The target, an ABM domain-containing protein from Actinomycetota: MAKFVQIIEYTTTKEKRAEMDKLTDEWLAATEGKRTAGRAVSTSDRDKPNTYVDIIEFPSYDDAMKNNDMPETSEFAKKAGELSDGPPIFRNLDVMRTDED

The starting design, a 92-residue minibinder: MKEEAIALLDGLIATYRSLRDRGEPAEQNLAVVRRLREMVAADPGASNKTFANKAREGSFELQMIAGRLPGIPEVDELVERFKEVIRRLDAA

In silico complex, binder last:
């Protein structure tokens, strides 16, 4: 069960957004079997053009920080920065309650 | 080692300030590092683990902003040294 959620908001063009998907595929392949990230949802903000929000679940804050410490994640972050048009906004959120259907 | 990590953020601030002064578009990167420096330094009494995790929140963001203004070896070196200090804190 996820107890921690990381939100990453960033801006980029539609074309570069497609390149972000390729980076994500590479990261998933490189970290298979060793990453701590759980469910991840990539979204586009309906009200803010060129604005995207990634929502990543982790079992804990400590697990999210271990994930951040991975060399593969550092490489991903730098390449994602190359594709970004402005500084990202991070939210590091403790899960208070989960309701599922 | 906490002082060493903060000094590396001060080094990044100095580097991005110099780049801005030379006409590079570094103002947003400078603002991010200043904010991260303040965040990391806000609780000098934090445990090594608490400090290291807070710094890890920052290290991901540091890598992203380095990517927004790439090809600067001094930035890459300072970010890698920052990450090394954080790993040493975690091991202690």
């Amino acid at each position: 069960m996820a107890k921690f959620v990381q939100i990453i908001e960033y801006t980029t063009t539609k074309e570069k957004r497609a390149e972000m998907d390729k980076l994500t595929d590479e990261w998933l392949a490189a970290t298979e079997g060793k990453r701590t990230a759980g469910r991840a949802v990539s979204t586009s903000d309906r009200d803010k053009p060129n604005t995207y929000v990634d929502i990543i679940e982790f079992p804990s804050y400590d697990d999210a920080m271990k994930n951040n410490d991975m060399p593969e994640t550092s490489e991903f972050a730098k390449k994602a920065g190359e594709l970004s048009d402005g500084p990202p906004i991070f939210r590091n959120l403790d899960v208070m309650r989960t309701d599922e259907d | 080692m906490k002082e060493e990590a903060i000094a590396l953020l001060d080094g990044l601030i100095a580097t991005y300030r110099s780049l801005r002064d030379r006409g590079e578009p570094a103002e947003q990167n400078l603002a991010v590092v200043r904010r991260l420096r303040e965040m990391v330094a806000a609780d000098p009494g934090a445990s090594n683990k608490t400090f290291a995790n807070k710094a890890r929140e920052g290290s991901f963001e540091l890598q992203m902003i380095a990517g927004r203004l790439p090809g600067i070896p001094e930035v890459d070196e300072l970010v890698e040294r920052f990450k090394e200090v954080i790993r040493r804190l975690d091991a202690a």

The target site combines a largely helical stretch from Tyr61 to Glu82, a loop from Ser84 to Pro88, and strand residues including Ile8, Phe90 and Asn92. The binder meets it mainly with helix 3. All structures and binding effects here come from computation rather than experiment. Each trial modifies the parent sequence, meaning the best design so far.

Problem 1. In binder helix 3, Glu57 hydrogen-bonds to target Tyr61 and Asn92, Glu61 touches target Phe90, and Gln63 meets target Ser74 and Ala77. True or false: combining E57V, E61G and Q63N strengthens predicted binding.

Solution. False; predicted binding gets far weaker. Val57 loses both hydrogen bonds and Gly61 hardly reaches target Phe90, though Asn63 keeps its neighbors. The missing bonds and a helix loosened by glycine could both contribute.

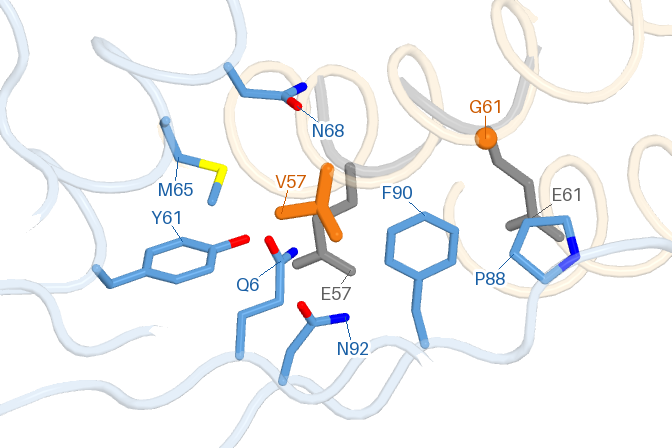
E57V and E61G near target Tyr61, Phe90 and Asn92, with old side chains gray, new ones orange and target residues blue. Throughout, dashed lines are the polar contacts of just the one model drawn; some don't hold up in repeat predictions, and the text doesn't count them.

Problem 2. Besides making hydrogen bonds, binder Glu57 rests against target Tyr61 and Met65. If you try E57D alone, what outcome do you anticipate?

Solution. A large predicted decline. Asp57 retains only the bond to target Asn92, and binder Arg56 loses its salt bridge to target Asp69. The charge is unchanged, so glutamate's extra reach probably matters.

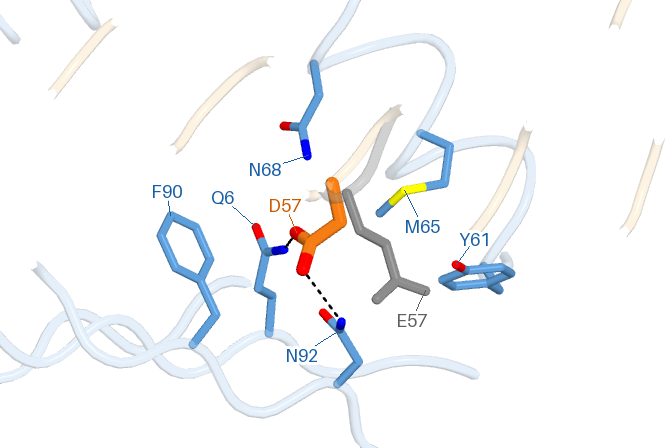
E57D beside target Tyr61, Met65 and Asn92.

Problem 3. Binder Glu57 links target Tyr61 and Asn92, binder Arg68 bonds to the target's Gly86 backbone, and Arg87 in binder helix 4 pairs with target Asp69. Do E57Y, R68K and R87Y together reduce binding?

Solution. Yes, they sharply reduce predicted binding. No reliable bound structure emerges, so contacts cannot explain the loss, although all three substitutions disturb polar pairings.

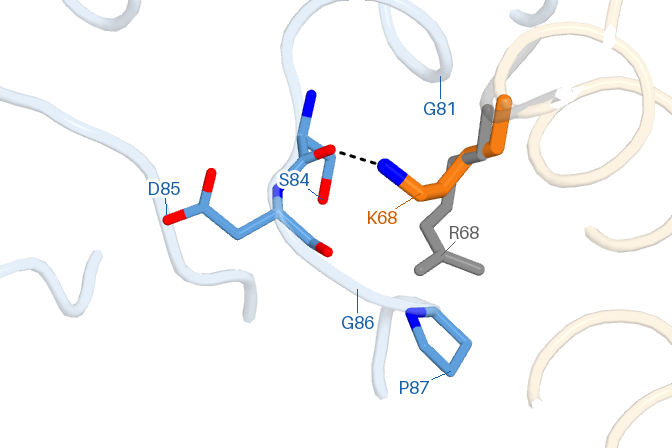
R68K beside target Gly81, Ser84, Gly86 and Pro87.

Problem 4. Binder Asn53 and Lys83 hydrogen-bond to target Asp62 and Ser74, respectively, while binder Glu61 leans on target Phe90. Would N53G with E61R and K83Y hurt how the binder sticks?

Solution. Yes, the set is predicted to hurt badly. The binder's placement becomes uncertain. A glycine within helix 3, a reversed charge and a lost lysine are all possible causes.

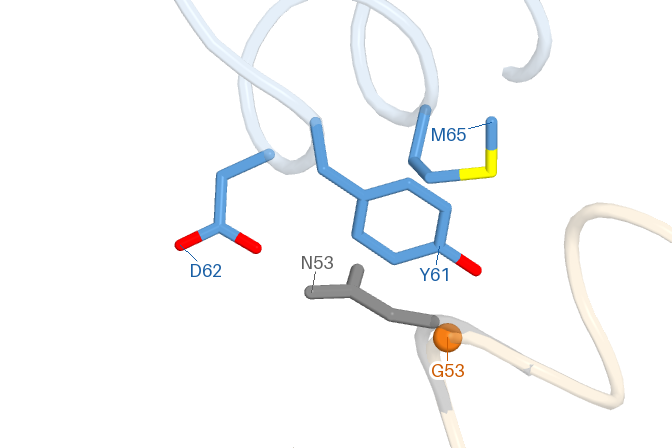
N53G near target Tyr61, Asp62 and Met65.

Problem 5. Along binder helix 3, Phe60 contacts target Ile8, Phe76 and Phe90, Met64 contacts target Ala80 and Pro88, and Arg68 lies along the target loop. Claim: the F60W, M64L, R68F variant binds better than the parent sequence. Agree or disagree?

Solution. Disagree; it is expected to bind far worse, and its contacts cannot be modelled with confidence. All three replacements are hydrophobic, which suggests that this property alone does not ensure a fit.

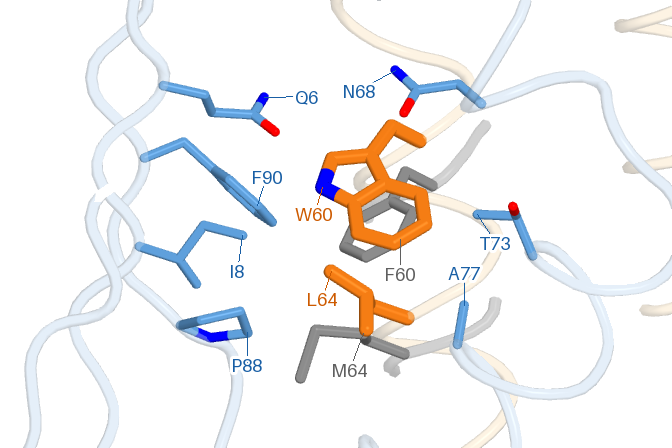
F60W and M64L among target Ile8, Ala77, Pro88 and Phe90.

Problem 6. Binder Glu61 and Met64 both touch target Phe90, and binder Arg68 bonds to target Gly86. Are E61M, M64F and R68W tolerated together without loss of affinity?

Solution. No, predicted affinity falls. Met61 adds target Pro88, but Phe64 lacks methionine's contacts with target Ala77 and Phe90. Trp68 bonds to target Ser84 in place of Gly86. These rings may fit less well, though neither is tested alone here.

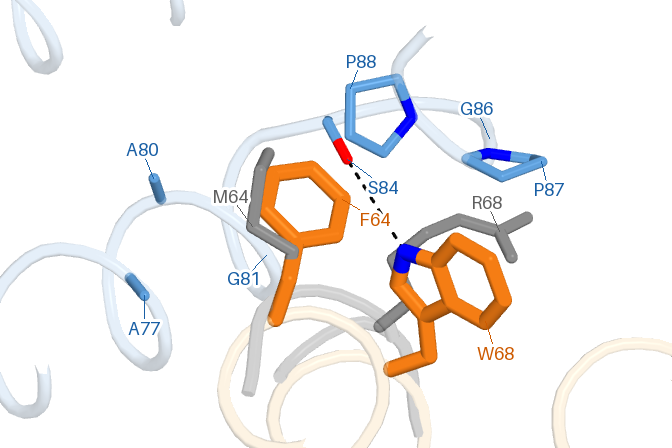
M64F and R68W near target Ala80, Ser84, Gly86 and Pro88.

Problem 7. The parent sequence is still the starting design, whose Met64 sits among target Ala77, Ala80, Gly81, Pro88 and Phe90. True or false: M64W strengthens binding.

Solution. True, predicted binding improves greatly, and M64W is carried forward. Trp64 reaches target Ile8 and Tyr10, retains Phe90 and hydrogen-bonds to Ser84. Its large indole ring probably fills the space between the target's helix and strands more fully, while offering an NH group to the loop.

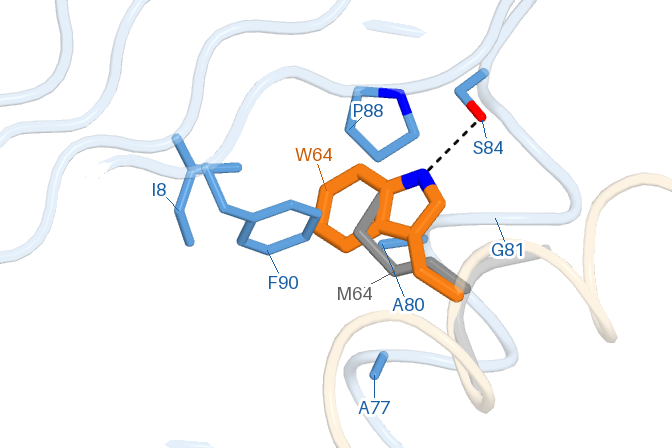
M64W among target Ile8, Ala80, Ser84, Pro88 and Phe90.

Problem 8. In binder helix 3, Thr50 has no lasting target contact, Arg56 forms a salt bridge with target Asp69, and Gln63 touches target Ser74, Ala77 and Lys78. What do you anticipate from T50D, R56K and Q63F together?

Solution. A predicted improvement, and all three join the parent sequence. Asp50 stays out of contact, Lys56 keeps its packing but lacks the salt bridge, and Phe63 touches only target Ser74. Binder Lys83 gains a bond to the target's Asp69 backbone, but other contacts disappear, leaving the gain without a clear explanation.

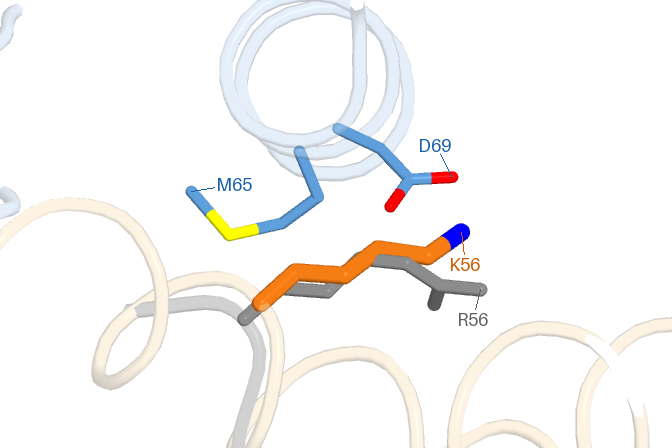
R56K beside target Met65 and Asp69.

Problem 9. Gln28 in binder helix 2 rests on target Pro87. Does Q28E reduce binding?

Solution. No, predicted binding holds, though without a gain the parent sequence keeps Gln28. Glu28 makes the same contact, so this peripheral position seems indifferent to the added charge.

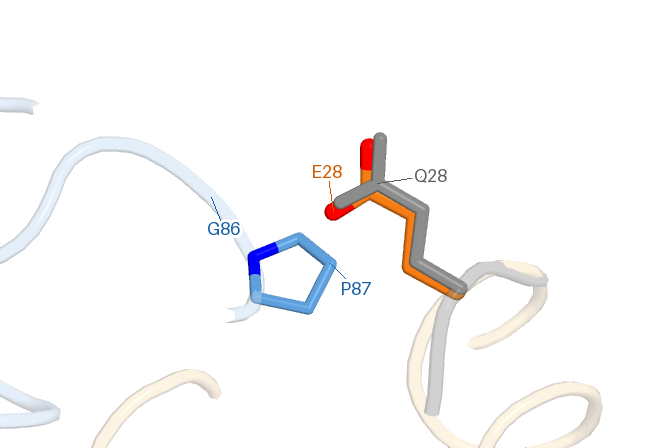
Q28E near target Gly86 and Pro87.

Problem 10. Binder Asn53 touches target Tyr61 and Met65 and hydrogen-bonds to Asp62. Would N53Y hurt binding?

Solution. Yes, it is predicted to hurt. Tyr53 keeps those partners and adds a backbone hydrogen bond with target Tyr61, but binder Lys49 loses its salt bridge to target Asp62. The ring may displace an interaction worth more than it adds.

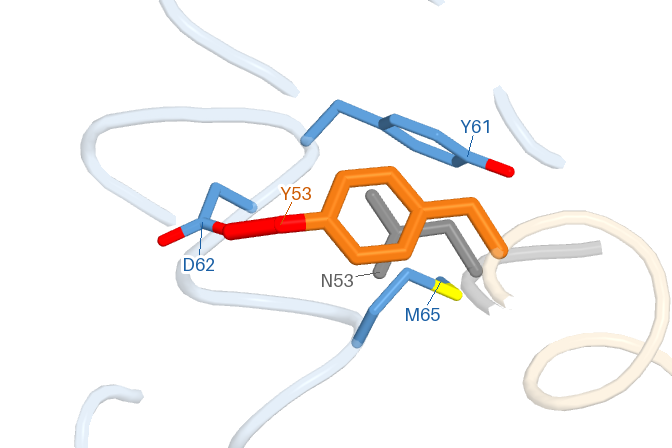
N53Y beside target Tyr61, Asp62 and Met65.

Problem 11. Binder Trp64 spans from target Ile8 and Tyr10 to Ser84. Claim: the W64F variant is a better binder than the parent sequence. Agree or disagree?

Solution. Disagree; modelled binding is worse. Phe64 stays against the target's helix and loop but loses Ile8, Tyr10, Phe90 and the Ser84 hydrogen bond. Its smaller ring and lack of a donor probably account for the decline.

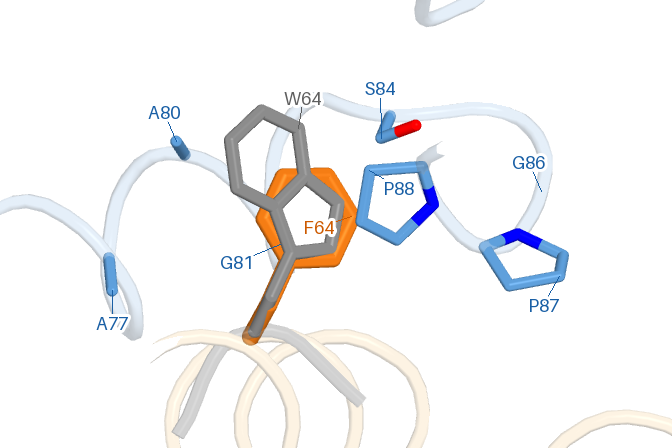
W64F among target Ala80, Ser84, Pro87 and Pro88.

Problem 12. Binder Lys56 lies against target Met65 and Asp69, with a backbone hydrogen bond to Asn68. Is K56M tolerated without loss of affinity?

Solution. Yes, predicted affinity is essentially unchanged, and the parent sequence keeps Lys56. Met56 preserves these contacts and also nestles against target Asn68, suggesting that a long side chain serves here with or without charge.

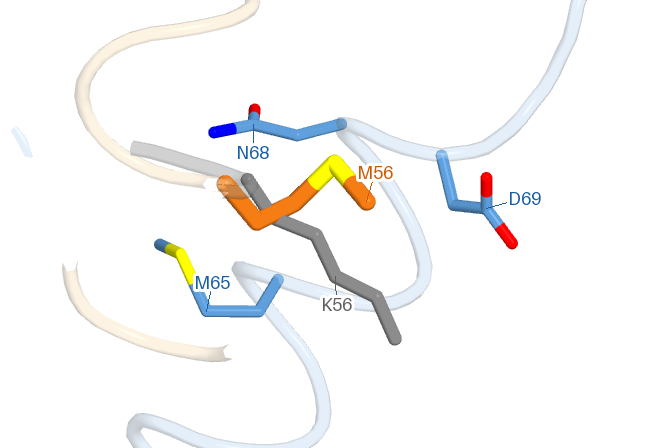
K56M beside target Met65, Asn68 and Asp69.

Problem 13. Binder Lys56 touches target Asp69, while binder Glu61 and Trp64 share target Phe90. True or false: K56R with E61M and W64F strengthens binding.

Solution. False; computed binding gets weaker. Arg56 restores the salt bridge to target Asp69 and Met61 adds target Pro87 and Pro88, but Phe64 again misses the strands. Binder Gly67 also loses its backbone bond to target Glu82. Given its effect alone, W64F is a likely contributor.

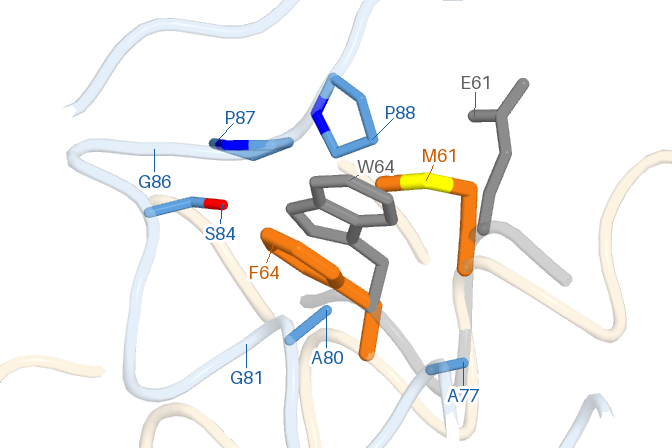
W64F and E61M near target Ser84, Pro87 and Pro88.

Problem 14. Binder Phe63 touches target Ser74, binder Trp64 bonds to target Ser84, and binder Arg68 bonds to the backbones of target Asp85 and Gly86. If you try F63D, W64F and R68Y, what do you anticipate?

Solution. A predicted decline. Asp63 gains a hydrogen bond to target Ser74, but Phe64 and Tyr68 touch the loop without bonding to it. Binder Asp76 also loses its salt bridge to target Lys78. These losses plausibly outweigh the new bond.

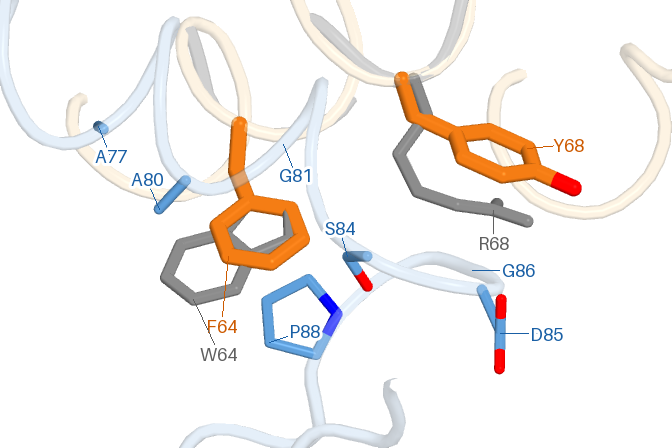
W64F and R68Y near target Ser84, Asp85, Gly86 and Pro88.

Problem 15. Binder Lys49 pairs with target Asp62, binder Trp64 reaches the target strands, and binder Lys83 bonds to target Asp69 and Ser74. Do K49L, W64H and K83V together reduce binding?

Solution. Yes, predicted binding drops steeply, and the binder shifts position. Leu49 and Val83 lose the lysines' polar interactions, while His64 bonds to target Ser84 but falls short of the strands. That bond apparently cannot offset the combined losses.

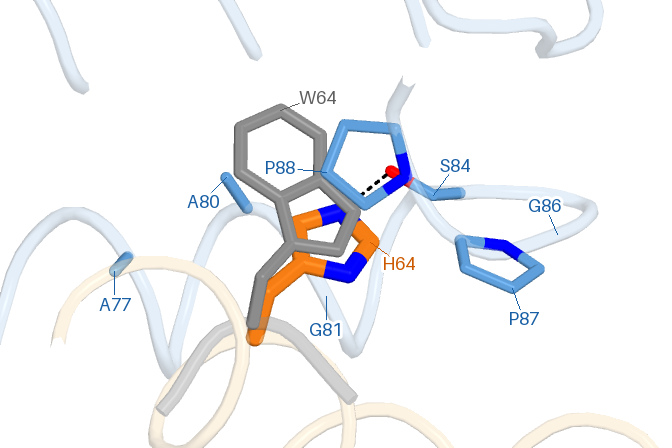
W64H among target Ala80, Gly81, Ser84 and Pro88.

Problem 16. Binder Gln28 touches target Pro87, whereas Gly58 in binder helix 3 and Val79 in helix 4 make no consistent target contact. Would Q28S with G58A and V79L hurt binding?

Solution. No, the set is predicted to help, and all three are carried forward. Ser28 only grazes target Pro87, and Ala58 and Leu79 remain off the interface. Binder Phe60 and Trp64 now reach target Gln6 and Met20, respectively. Alanine may steady the helix and leucine may improve internal packing, but the contributions cannot be separated.

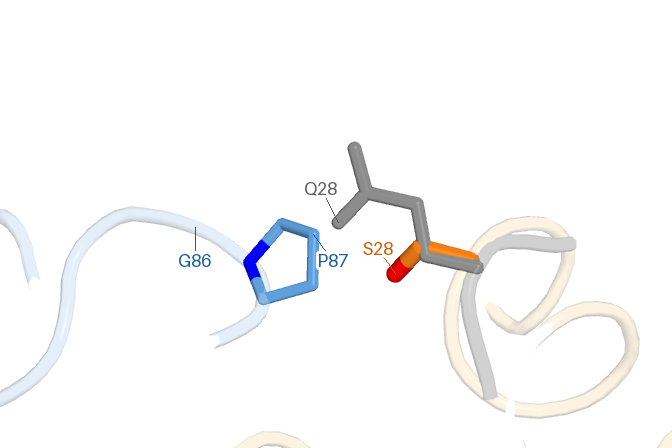
Q28S near target Gly86 and Pro87.

Problem 17. Binder Phe60 contacts target Gln6, Ile8, Asn68, Thr73, Phe76, Ala77 and Phe90. Claim: the F60I variant binds better than the parent sequence. Agree or disagree?

Solution. Disagree; predicted binding is about equal, so Phe60 stays. Ile60 retains only target Asn68, Thr73 and Phe90, and binder Trp64 loses target Met20. The contacts do not explain why this costs so little.

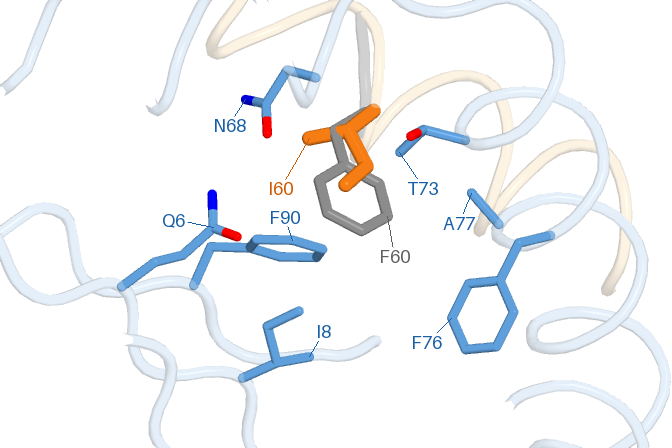
F60I among target Ile8, Asn68, Thr73, Phe76 and Phe90.

The best design overall carries Q28S, T50D, R56K, G58A, Q63F, M64W and V79L. Its interface is confidently modelled, and it is predicted to bind far better than the starting design.

Its sequence: MKEEAIALLDGLIATYRSLRDRGEPAESNLAVVRRLREMVAADPGASNKDFANKAKEASFELFWIAGRLPGIPEVDELLERFKEVIRRLDAA

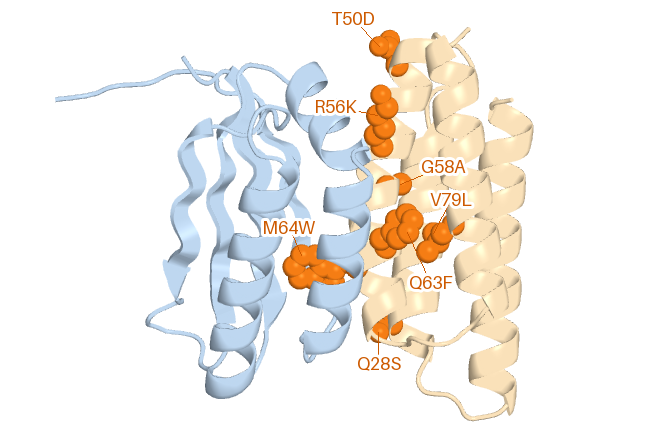
The whole final complex, with the target pale blue, the binder pale orange and side chains that differ from the start as orange spheres.

The predictions favor a binder anchored by helix 3, with the clearest preferences at two positions. Tryptophan at 64 reaches the target's hydrophobic strand residues while bonding to its Ser84, and glutamate at 57 spans target Tyr61 and Asn92. Binder position 60 accepts phenylalanine or isoleucine, and position 56 accepts lysine or methionine. Around this center, the favored binder keeps Lys49 and Asn53 facing target Asp62, Arg68 against the target loop, and Lys83 near target Ser74, although evidence for the three basic residues comes only from combined substitutions. The predictions argue against shortening binder Glu57, putting a smaller ring at 64, or crowding position 53 with tyrosine.